The target is an IrrE N-terminal-like domain-containing protein, possibly a single domain of it: MSRRKNKGAKVIWRKLGKERAWGQATIGENLIEIDPRLGAKRQLEVLCHEQGHLTFPEKTEAEIDRLGKDLANLLWAQNYRRVLISPNSKPPRIS

The starting design is an 86-residue minibinder: MDKLINKFKNVSPETKKAIKALYKEFSEDQRKILEKNIEDFNKKGPDDVEIEASEKPGKAYVEIRQKSTGKSVRFYPNSGKIIFRH

The two are predicted to dock like this:
Amino acid sequence: MSRRKNKGAKVIWRKLGKERAWGQATIGENLIEIDPRLGAKRQLEVLCHEQGHLTFPEKTEAEIDRLGKDLANLLWAQNYRRVLISPNSKPPRIS
Amino acid sequence: MDKLINKFKNVSPETKKAIKALYKEFSEDQRKILEKNIEDFNKKGPDDVEIEASEKPGKAYVEIRQKSTGKSVRFYPNSGKIIFRH
């Protein structure tokens, strides 16, 4: 049996200018899309926000905004960062 | 649904008719999420809410947008997709 459906949302990092959005969540596909032109902390906040919609599609925008901001602030303060890996680079050190 | 939609005086009778028709095609889960989001987006009053609908075959949807924040949610009855944007 496949367990990949339990690993969490699929995240696609792409420009969302035509959608006029910084992020979007698609219920039914367990999908998050985020515009990578956002600053790193804003990317984290949007990621948390969209996951909130996938987890709690019936909660209000105010509740999801609070969850996303609180989670992003916590994770950022604990030095969690998104790492982009290229063939010729080393991963950044967390410090 | 009629009770929720009739609050939006800025929505044409034609659009209200389309929404009611598409609502019948939504799953129980989609209807529940739709109604909750209409109520949520309407917290600053109906003037802050835009509602759009299309009955084009294969591309039918209902979309709710909150003017003050630019946030929106769109419901596709055929695929079951619900897309939150901000």

The binder's fourth strand, residues 81 to 86, pairs through backbone hydrogen bonds with the target strand running from Trp22 to Ile27. Its side chains also reach a target helix bearing His49, Glu50 and His53. The binder's third helix lies against the target loop from Pro57 to Thr60, while binder Lys71 forms salt bridges with target Glu61 and Asp65.

All structures here are computer models, and the effects on binding are predicted from them rather than measured. Each mutant is made from the best design so far, and every mutation is in the binder.

## Lys36Trp and Asp40Gln

Binder Lys36 grazes target Glu58, while Asp40 rests on target Thr60 and hydrogen-bonds to the backbone of Glu61. If Lys36Trp and Asp40Gln are introduced, binding is predicted to weaken greatly. No reliable bound arrangement emerges, so contacts cannot tell us whether the added bulk or the altered hydrogen bonding is responsible. The starting design stays.

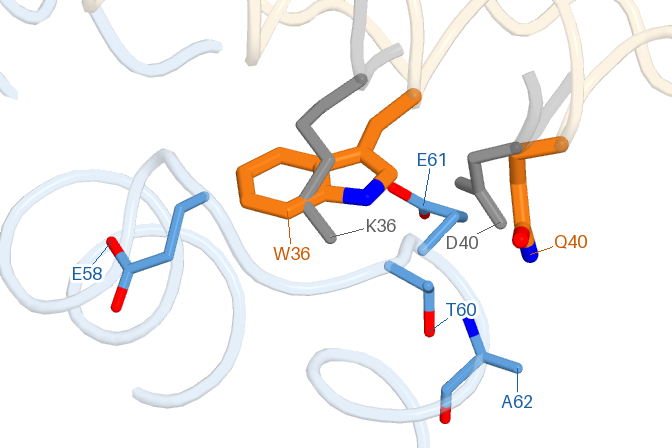
Lys36Trp and Asp40Gln, with old side chains in gray, new ones in orange, and target Glu58, Thr60, Glu61 and Ala62 in blue. In every panel, a dashed line is a polar contact in that particular model; the text goes by what most predictions agree on, which may be fewer bonds.

## Lys81Leu

Binder Lys81 lies against target Thr26 and forms a salt bridge with target Glu29. With Lys81Leu, the predicted verdict is essentially no change. Leucine touches both residues and also target Gly28, so added packing may offset the lost charge pair. The mutation is not kept.

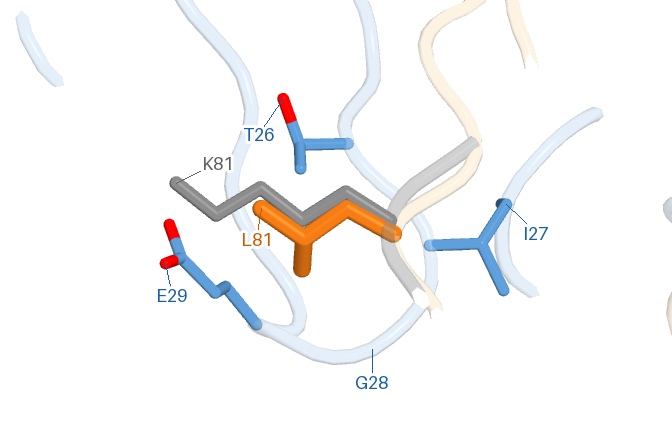
Lys81Leu beside target Thr26, Ile27, Gly28 and Glu29.

## His86Ser

The binder's last residue, His86, pairs with the backbone of target Trp22 and Gly23, touches His49 and hydrogen-bonds to Glu50. Under His86Ser, the interface is predicted to become stronger. Serine keeps the backbone pairing and hydrogen-bonds to both target His49 and Glu50, while binder Phe84 gains contact with target Pro57. A small hydroxyl probably fits this polar spot better than a ring. The mutation is carried forward.

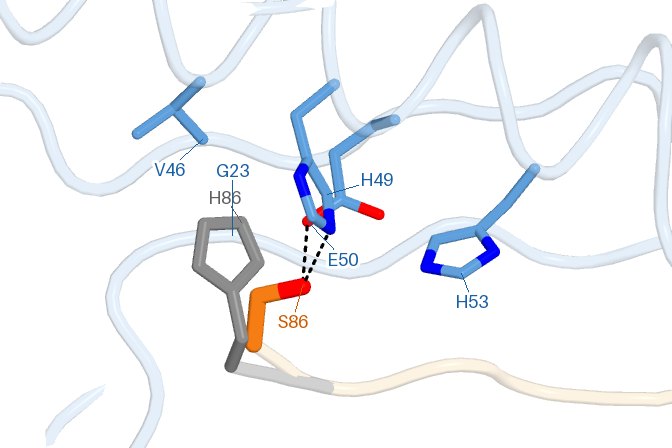
His86Ser with target Gly23, His49, Glu50 and His53.

## Lys81Leu and Phe84Met

Binder Lys81 pairs with target Glu29. Phe84 bonds to the backbone of target Ala25 and sets its ring against Ile27, His53 and Pro57. If Lys81Leu and Phe84Met are introduced, binding is expected to weaken sharply, and the mutant cannot be placed with confidence. Because Lys81Leu alone was neutral, suspicion falls on the loss of the ring. Neither is kept.

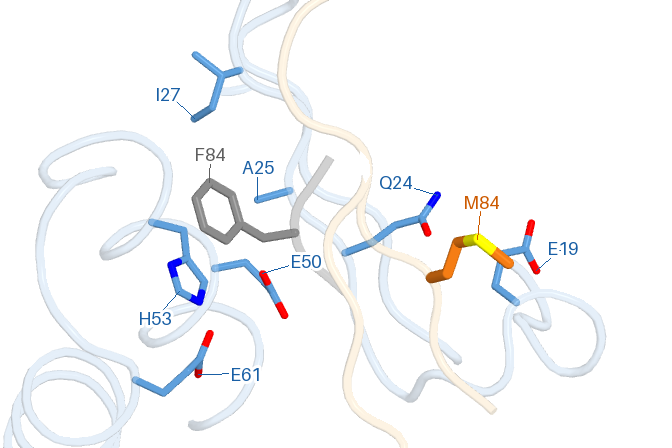
Phe84Met, laid onto the earlier design's pose, near target Ala25, Ile27 and His53.

## Ile33Lys, Phe41Leu and Phe84Tyr

Binder Ile33 touches target Pro57, Phe41 brushes target Glu61, and Phe84 meets target Ile27, His53 and Pro57. For Ile33Lys, Phe41Leu and Phe84Tyr together, the computed verdict is little change. Lys33 and Leu41 make no lasting target contact, while Tyr84 still meets target Ile27 and His53, suggesting that a similar ring can serve. Binder Lys36 gains a hydrogen bond to the backbone of target Glu58, but Ser86 loses its bond to target His49. Gains and losses may cancel, and the mutant is set aside.

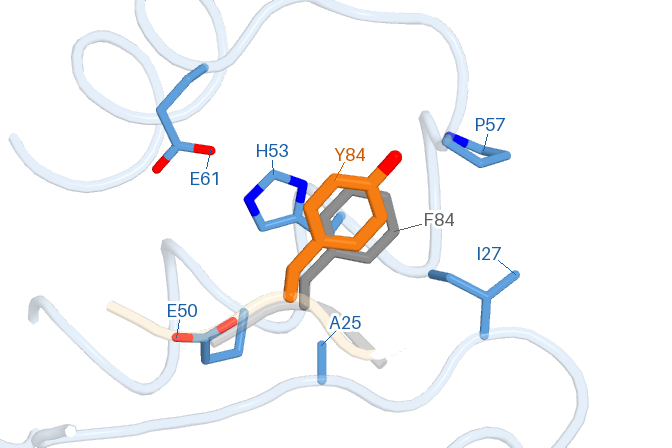
Phe84Tyr among target Ala25, Ile27, His53 and Pro57.

## Phe84Glu

Phe84Glu replaces the ring lying against target Ile27, His53 and Pro57 with a carboxylate. Under this mutation, the modelled interface becomes far weaker, with no dependable pose. A charge is probably a poor substitute for a broad nonpolar face beside target Ile27. Phenylalanine stays.

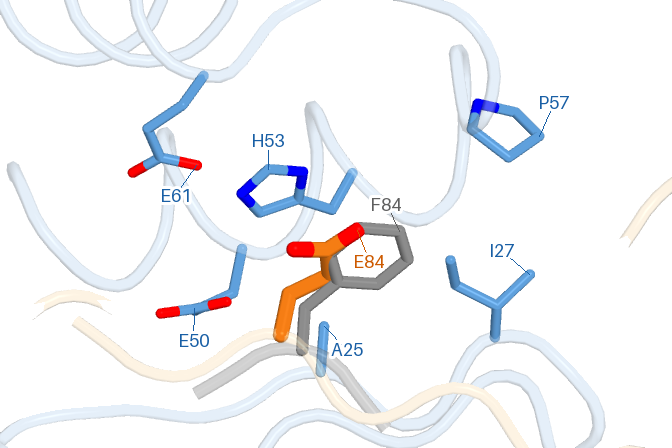
Phe84Glu with target Ile27, Glu50, His53 and Pro57.

## Asp29Leu and Lys36Met

Binder Asp29 has no steady partner on the target, and Lys36 only skims target Glu58. If Asp29Leu and Lys36Met are introduced, binding is predicted to improve. Both new side chains lie against target Glu58, Met36 also reaches target Lys59, and binder Lys32 gains a salt bridge to that glutamate. Binder Ser86 trades its hydrogen bond to target His49 for one to the Gly23 backbone, and Phe84 leaves target Pro57.

Nonpolar side chains can cover the carbon stems of charged residues, and removing Asp29 may also ease repulsion from target Glu58. Neither mutation can be credited alone, and both are carried forward.

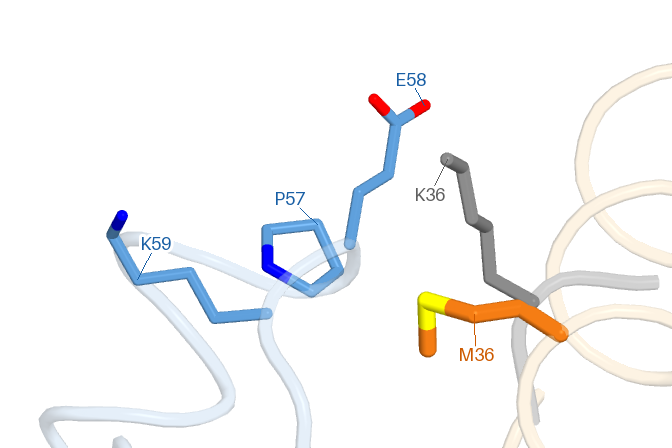
Lys36Met beside target Pro57, Glu58 and Lys59.

## Ile33Gln and Arg85Lys

Binder Ile33 rests on target Pro57, while Arg85 touches target Glu19 and Ala21 and hydrogen-bonds to Gln24. With Ile33Gln and Arg85Lys, the predicted verdict is severe impairment. Gln33 hardly meets the loop, and Lys85 retains only contact with target Gln24, without the hydrogen bond. Lysine preserves arginine's charge but lacks its reach and flat guanidinium group. Either loss could matter, and both mutations are dropped.

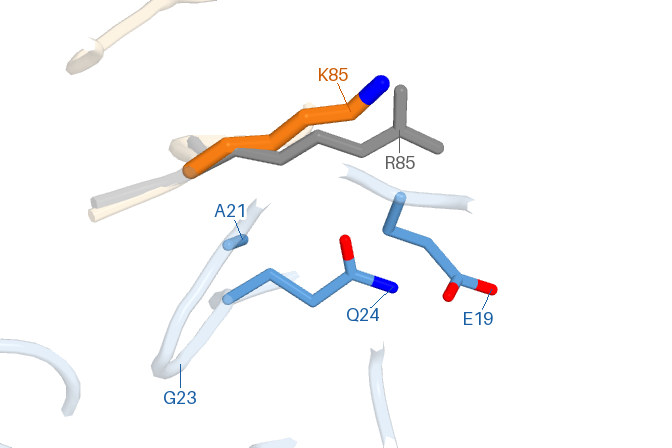
Arg85Lys with target Glu19, Ala21, Gly23 and Gln24.

## Ile82Thr and Ile83Leu

Binder Ile82 meets target Ile27 through both backbone bonding and packing, and Ile83 lies across target Gln24 and Thr26. Under Ile82Thr and Ile83Leu, the interface is expected to become weaker. The new residues keep the same partners, so the contacts do not explain the result. Threonine's smaller nonpolar surface or leucine's lower preference for strands might contribute. Both isoleucines stay.

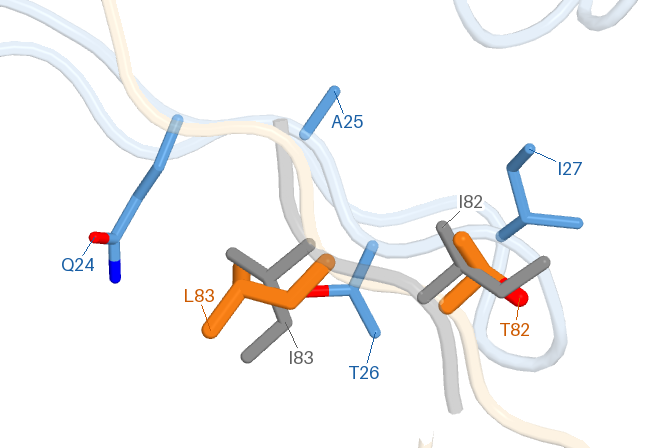
Ile82Thr and Ile83Leu with target Gln24, Ala25, Thr26 and Ile27.

## Ile33Glu

Binder Ile33 sits against target Pro57. If Ile33Glu is introduced, predicted binding weakens greatly. Glutamate still touches the proline, but binder Lys32 loses its packing and salt bridge with target Glu58. The new negative charge may repel that glutamate or draw the lysine away from it. The mutation is discarded.

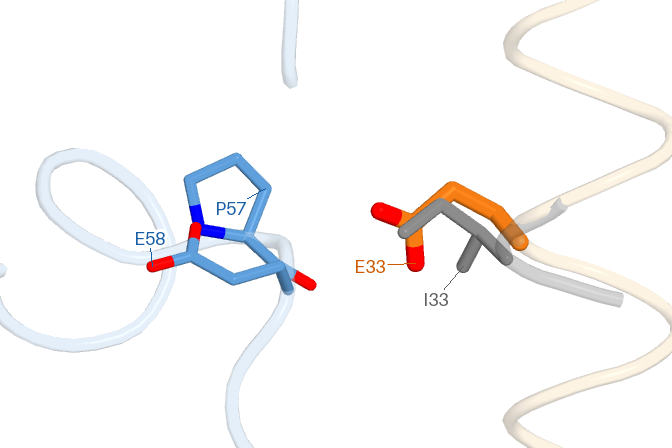
Ile33Glu beside target Pro57 and Glu58.

## Leu29Met

Binder Leu29 lies against target Glu58. With Leu29Met, the computed verdict is no appreciable change. Methionine touches target Pro57 instead, apparently exchanging one contact for another of similar worth. Leucine is retained.

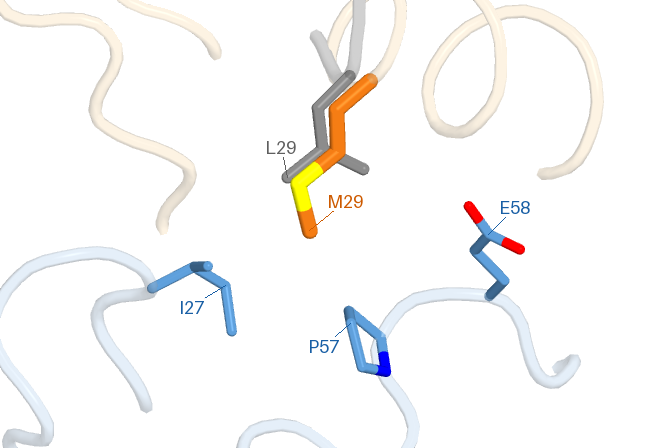
Leu29Met with target Ile27, Pro57 and Glu58.

## Ile33Phe and Lys81Ile

Binder Ile33 contacts target Pro57, and Lys81 contacts target Thr26 and Glu29. Under Ile33Phe and Lys81Ile, the modelled interface becomes weaker. Phe33 reaches target Pro57 and Glu58, but binder Lys32 loses its hold on that glutamate and Met36 leaves target Lys59. Ile81 forms no salt bridge and only grazes the lysine's former partners. The ring may crowd its neighbours, or the isoleucine may pack too loosely. Neither is kept.

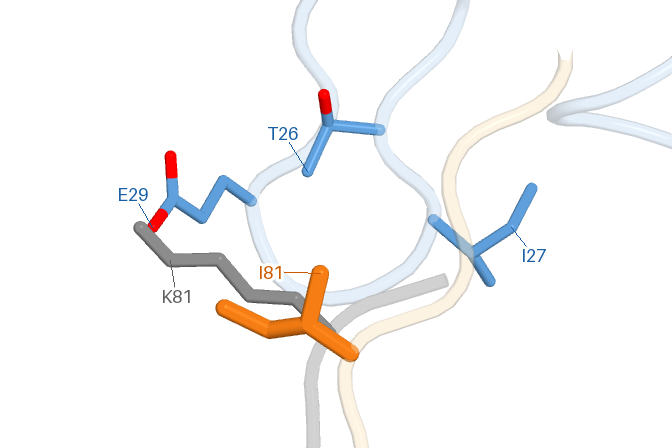
Lys81Ile near target Thr26, Ile27 and Glu29.

## Ile33Arg and Met36Lys

Binder Ile33 and Met36 together cover target Pro57, Glu58 and Lys59. If Ile33Arg and Met36Lys are introduced, binding is expected to weaken. Arg33 forms a salt bridge with target Glu58, but binder Lys32 loses its own. Lys36 bonds to the backbone of target Glu58 without reproducing methionine's packing. The mutant seems to give up packing merely to relocate a charge pair, and it is dropped.

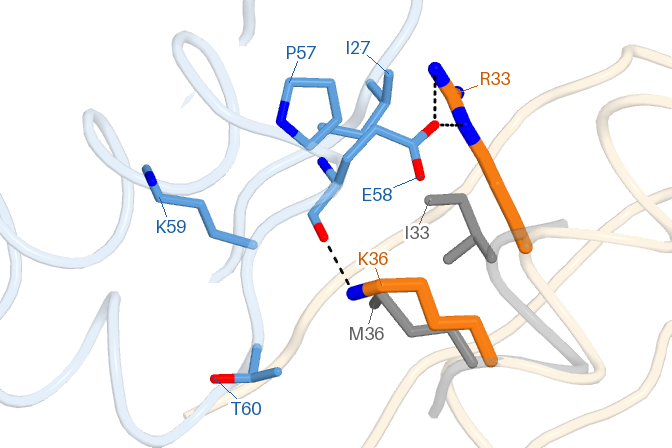
Ile33Arg and Met36Lys with target Pro57, Glu58, Lys59 and Thr60.

## Ile33Val, Phe41His and Lys81Leu

Binder Ile33 touches target Pro57, Phe41 now has no steady target contact, and Lys81 pairs with target Glu29. For Ile33Val, Phe41His and Lys81Leu together, the predicted verdict is improvement. Val33 stays on the proline, His41 finds no lasting partner, and Leu81 spreads over target Thr26, Gly28 and Glu29.

Yet binder Lys32 loses its salt bridge to target Glu58, and Asp40 its hydrogen bond to target Glu61. The contacts offer no clear explanation, especially as Lys81Leu was neutral in an earlier background. All three mutations are carried forward.

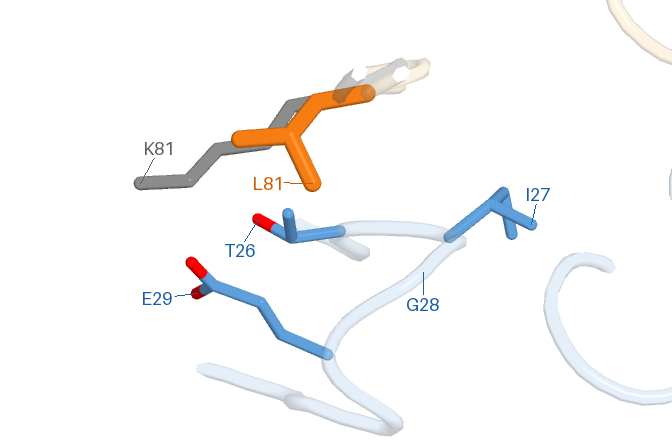
Lys81Leu with target Thr26, Ile27, Gly28 and Glu29.

## Lys32Arg and Asn42Ala

In the best design so far, neither Lys32 nor Asn42 holds steadily to the target. Under Lys32Arg and Asn42Ala, the interface is predicted to become stronger. Arg32 lies against target Glu58 and restores the salt bridge, plausibly through its longer reach. Ala42 makes no steady target contact, although alanine may stabilize the helix. Their contributions cannot be separated, and both are kept.

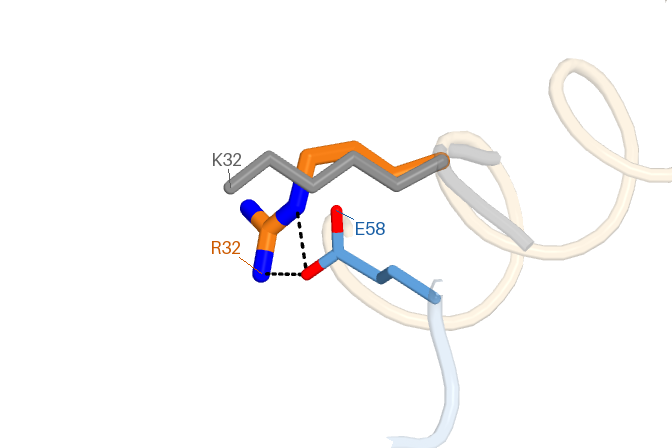
Lys32Arg beside target Glu58.

## Lys44Met, Phe84His and Arg85Asn

Binder Lys44 brushes target Thr60 and Ala62, Phe84 rests on target Ile27 and His53, and Arg85 engages target Glu19 and Gln24. If Lys44Met, Phe84His and Arg85Asn are introduced, binding is predicted to weaken greatly. No trustworthy complex emerges. A more polar ring and a shorter neighbour could undermine the strand's packing, but the cause is unresolved. None is kept.

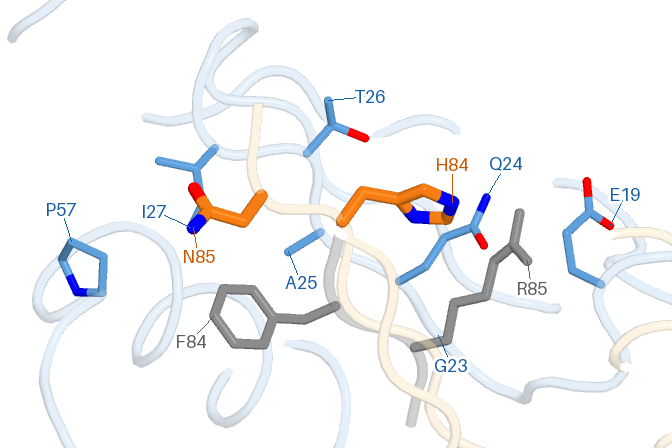
Phe84His and Arg85Asn with target Glu19, Gln24, Ala25 and Ile27.

## The final design

The best design overall comes from the Lys32Arg and Asn42Ala mutant and also carries Asp29Leu, Ile33Val, Lys36Met, Phe41His, Lys81Leu and His86Ser. It is predicted to bind far better than the starting design, and its interface is modelled with confidence.

Its sequence is: MDKLINKFKNVSPETKKAIKALYKEFSELQRRVLEMNIEDHAKKGPDDVEIEASEKPGKAYVEIRQKSTGKSVRFYPNSGLIIFRS

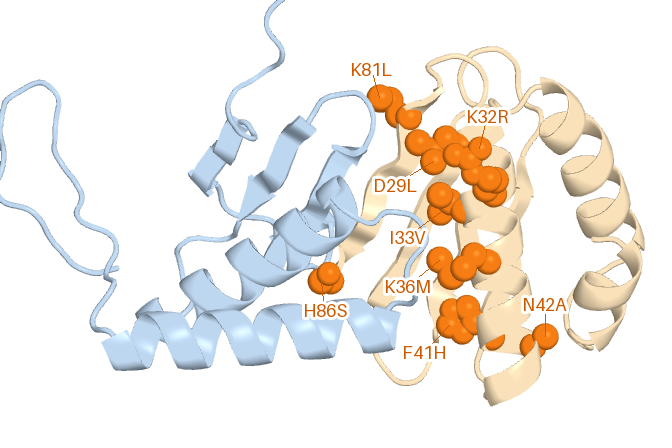
The final complex, with the target in pale blue, the binder in pale orange, and side chains that differ from the start as orange spheres.

## What this target wants

The predictions favor a binder strand paired with target Trp22 to Ile27. Along it, they favor isoleucines at 82 and 83, arginine at 85 to engage target Glu19 and Gln24, and a small serine at 86 to bond with target His49 and Glu50. Binder position 84 suits phenylalanine against target Ile27 and His53. Tyrosine appears tolerable there, whereas every mutant containing methionine, glutamate or histidine at 84 fares far worse. Position 81 accepts lysine or leucine.

Against the target loop from Pro57 to Thr60, the predictions favor nonpolar side chains on the binder helix: leucine or methionine at 29, valine or isoleucine at 33, and methionine at 36, with Asp40 retained beside target Thr60. Charge pairs border this patch, joining binder Arg32 to target Glu58 and the unmutated binder Lys71 to target Glu61 and Asp65.

The clearest thing to avoid is glutamate at binder position 33 or 84, since each alone causes a large predicted loss. Phenylalanine, arginine or glutamine at 33 and shorter side chains at 85 also look unfavorable, although that evidence comes only from combined mutations.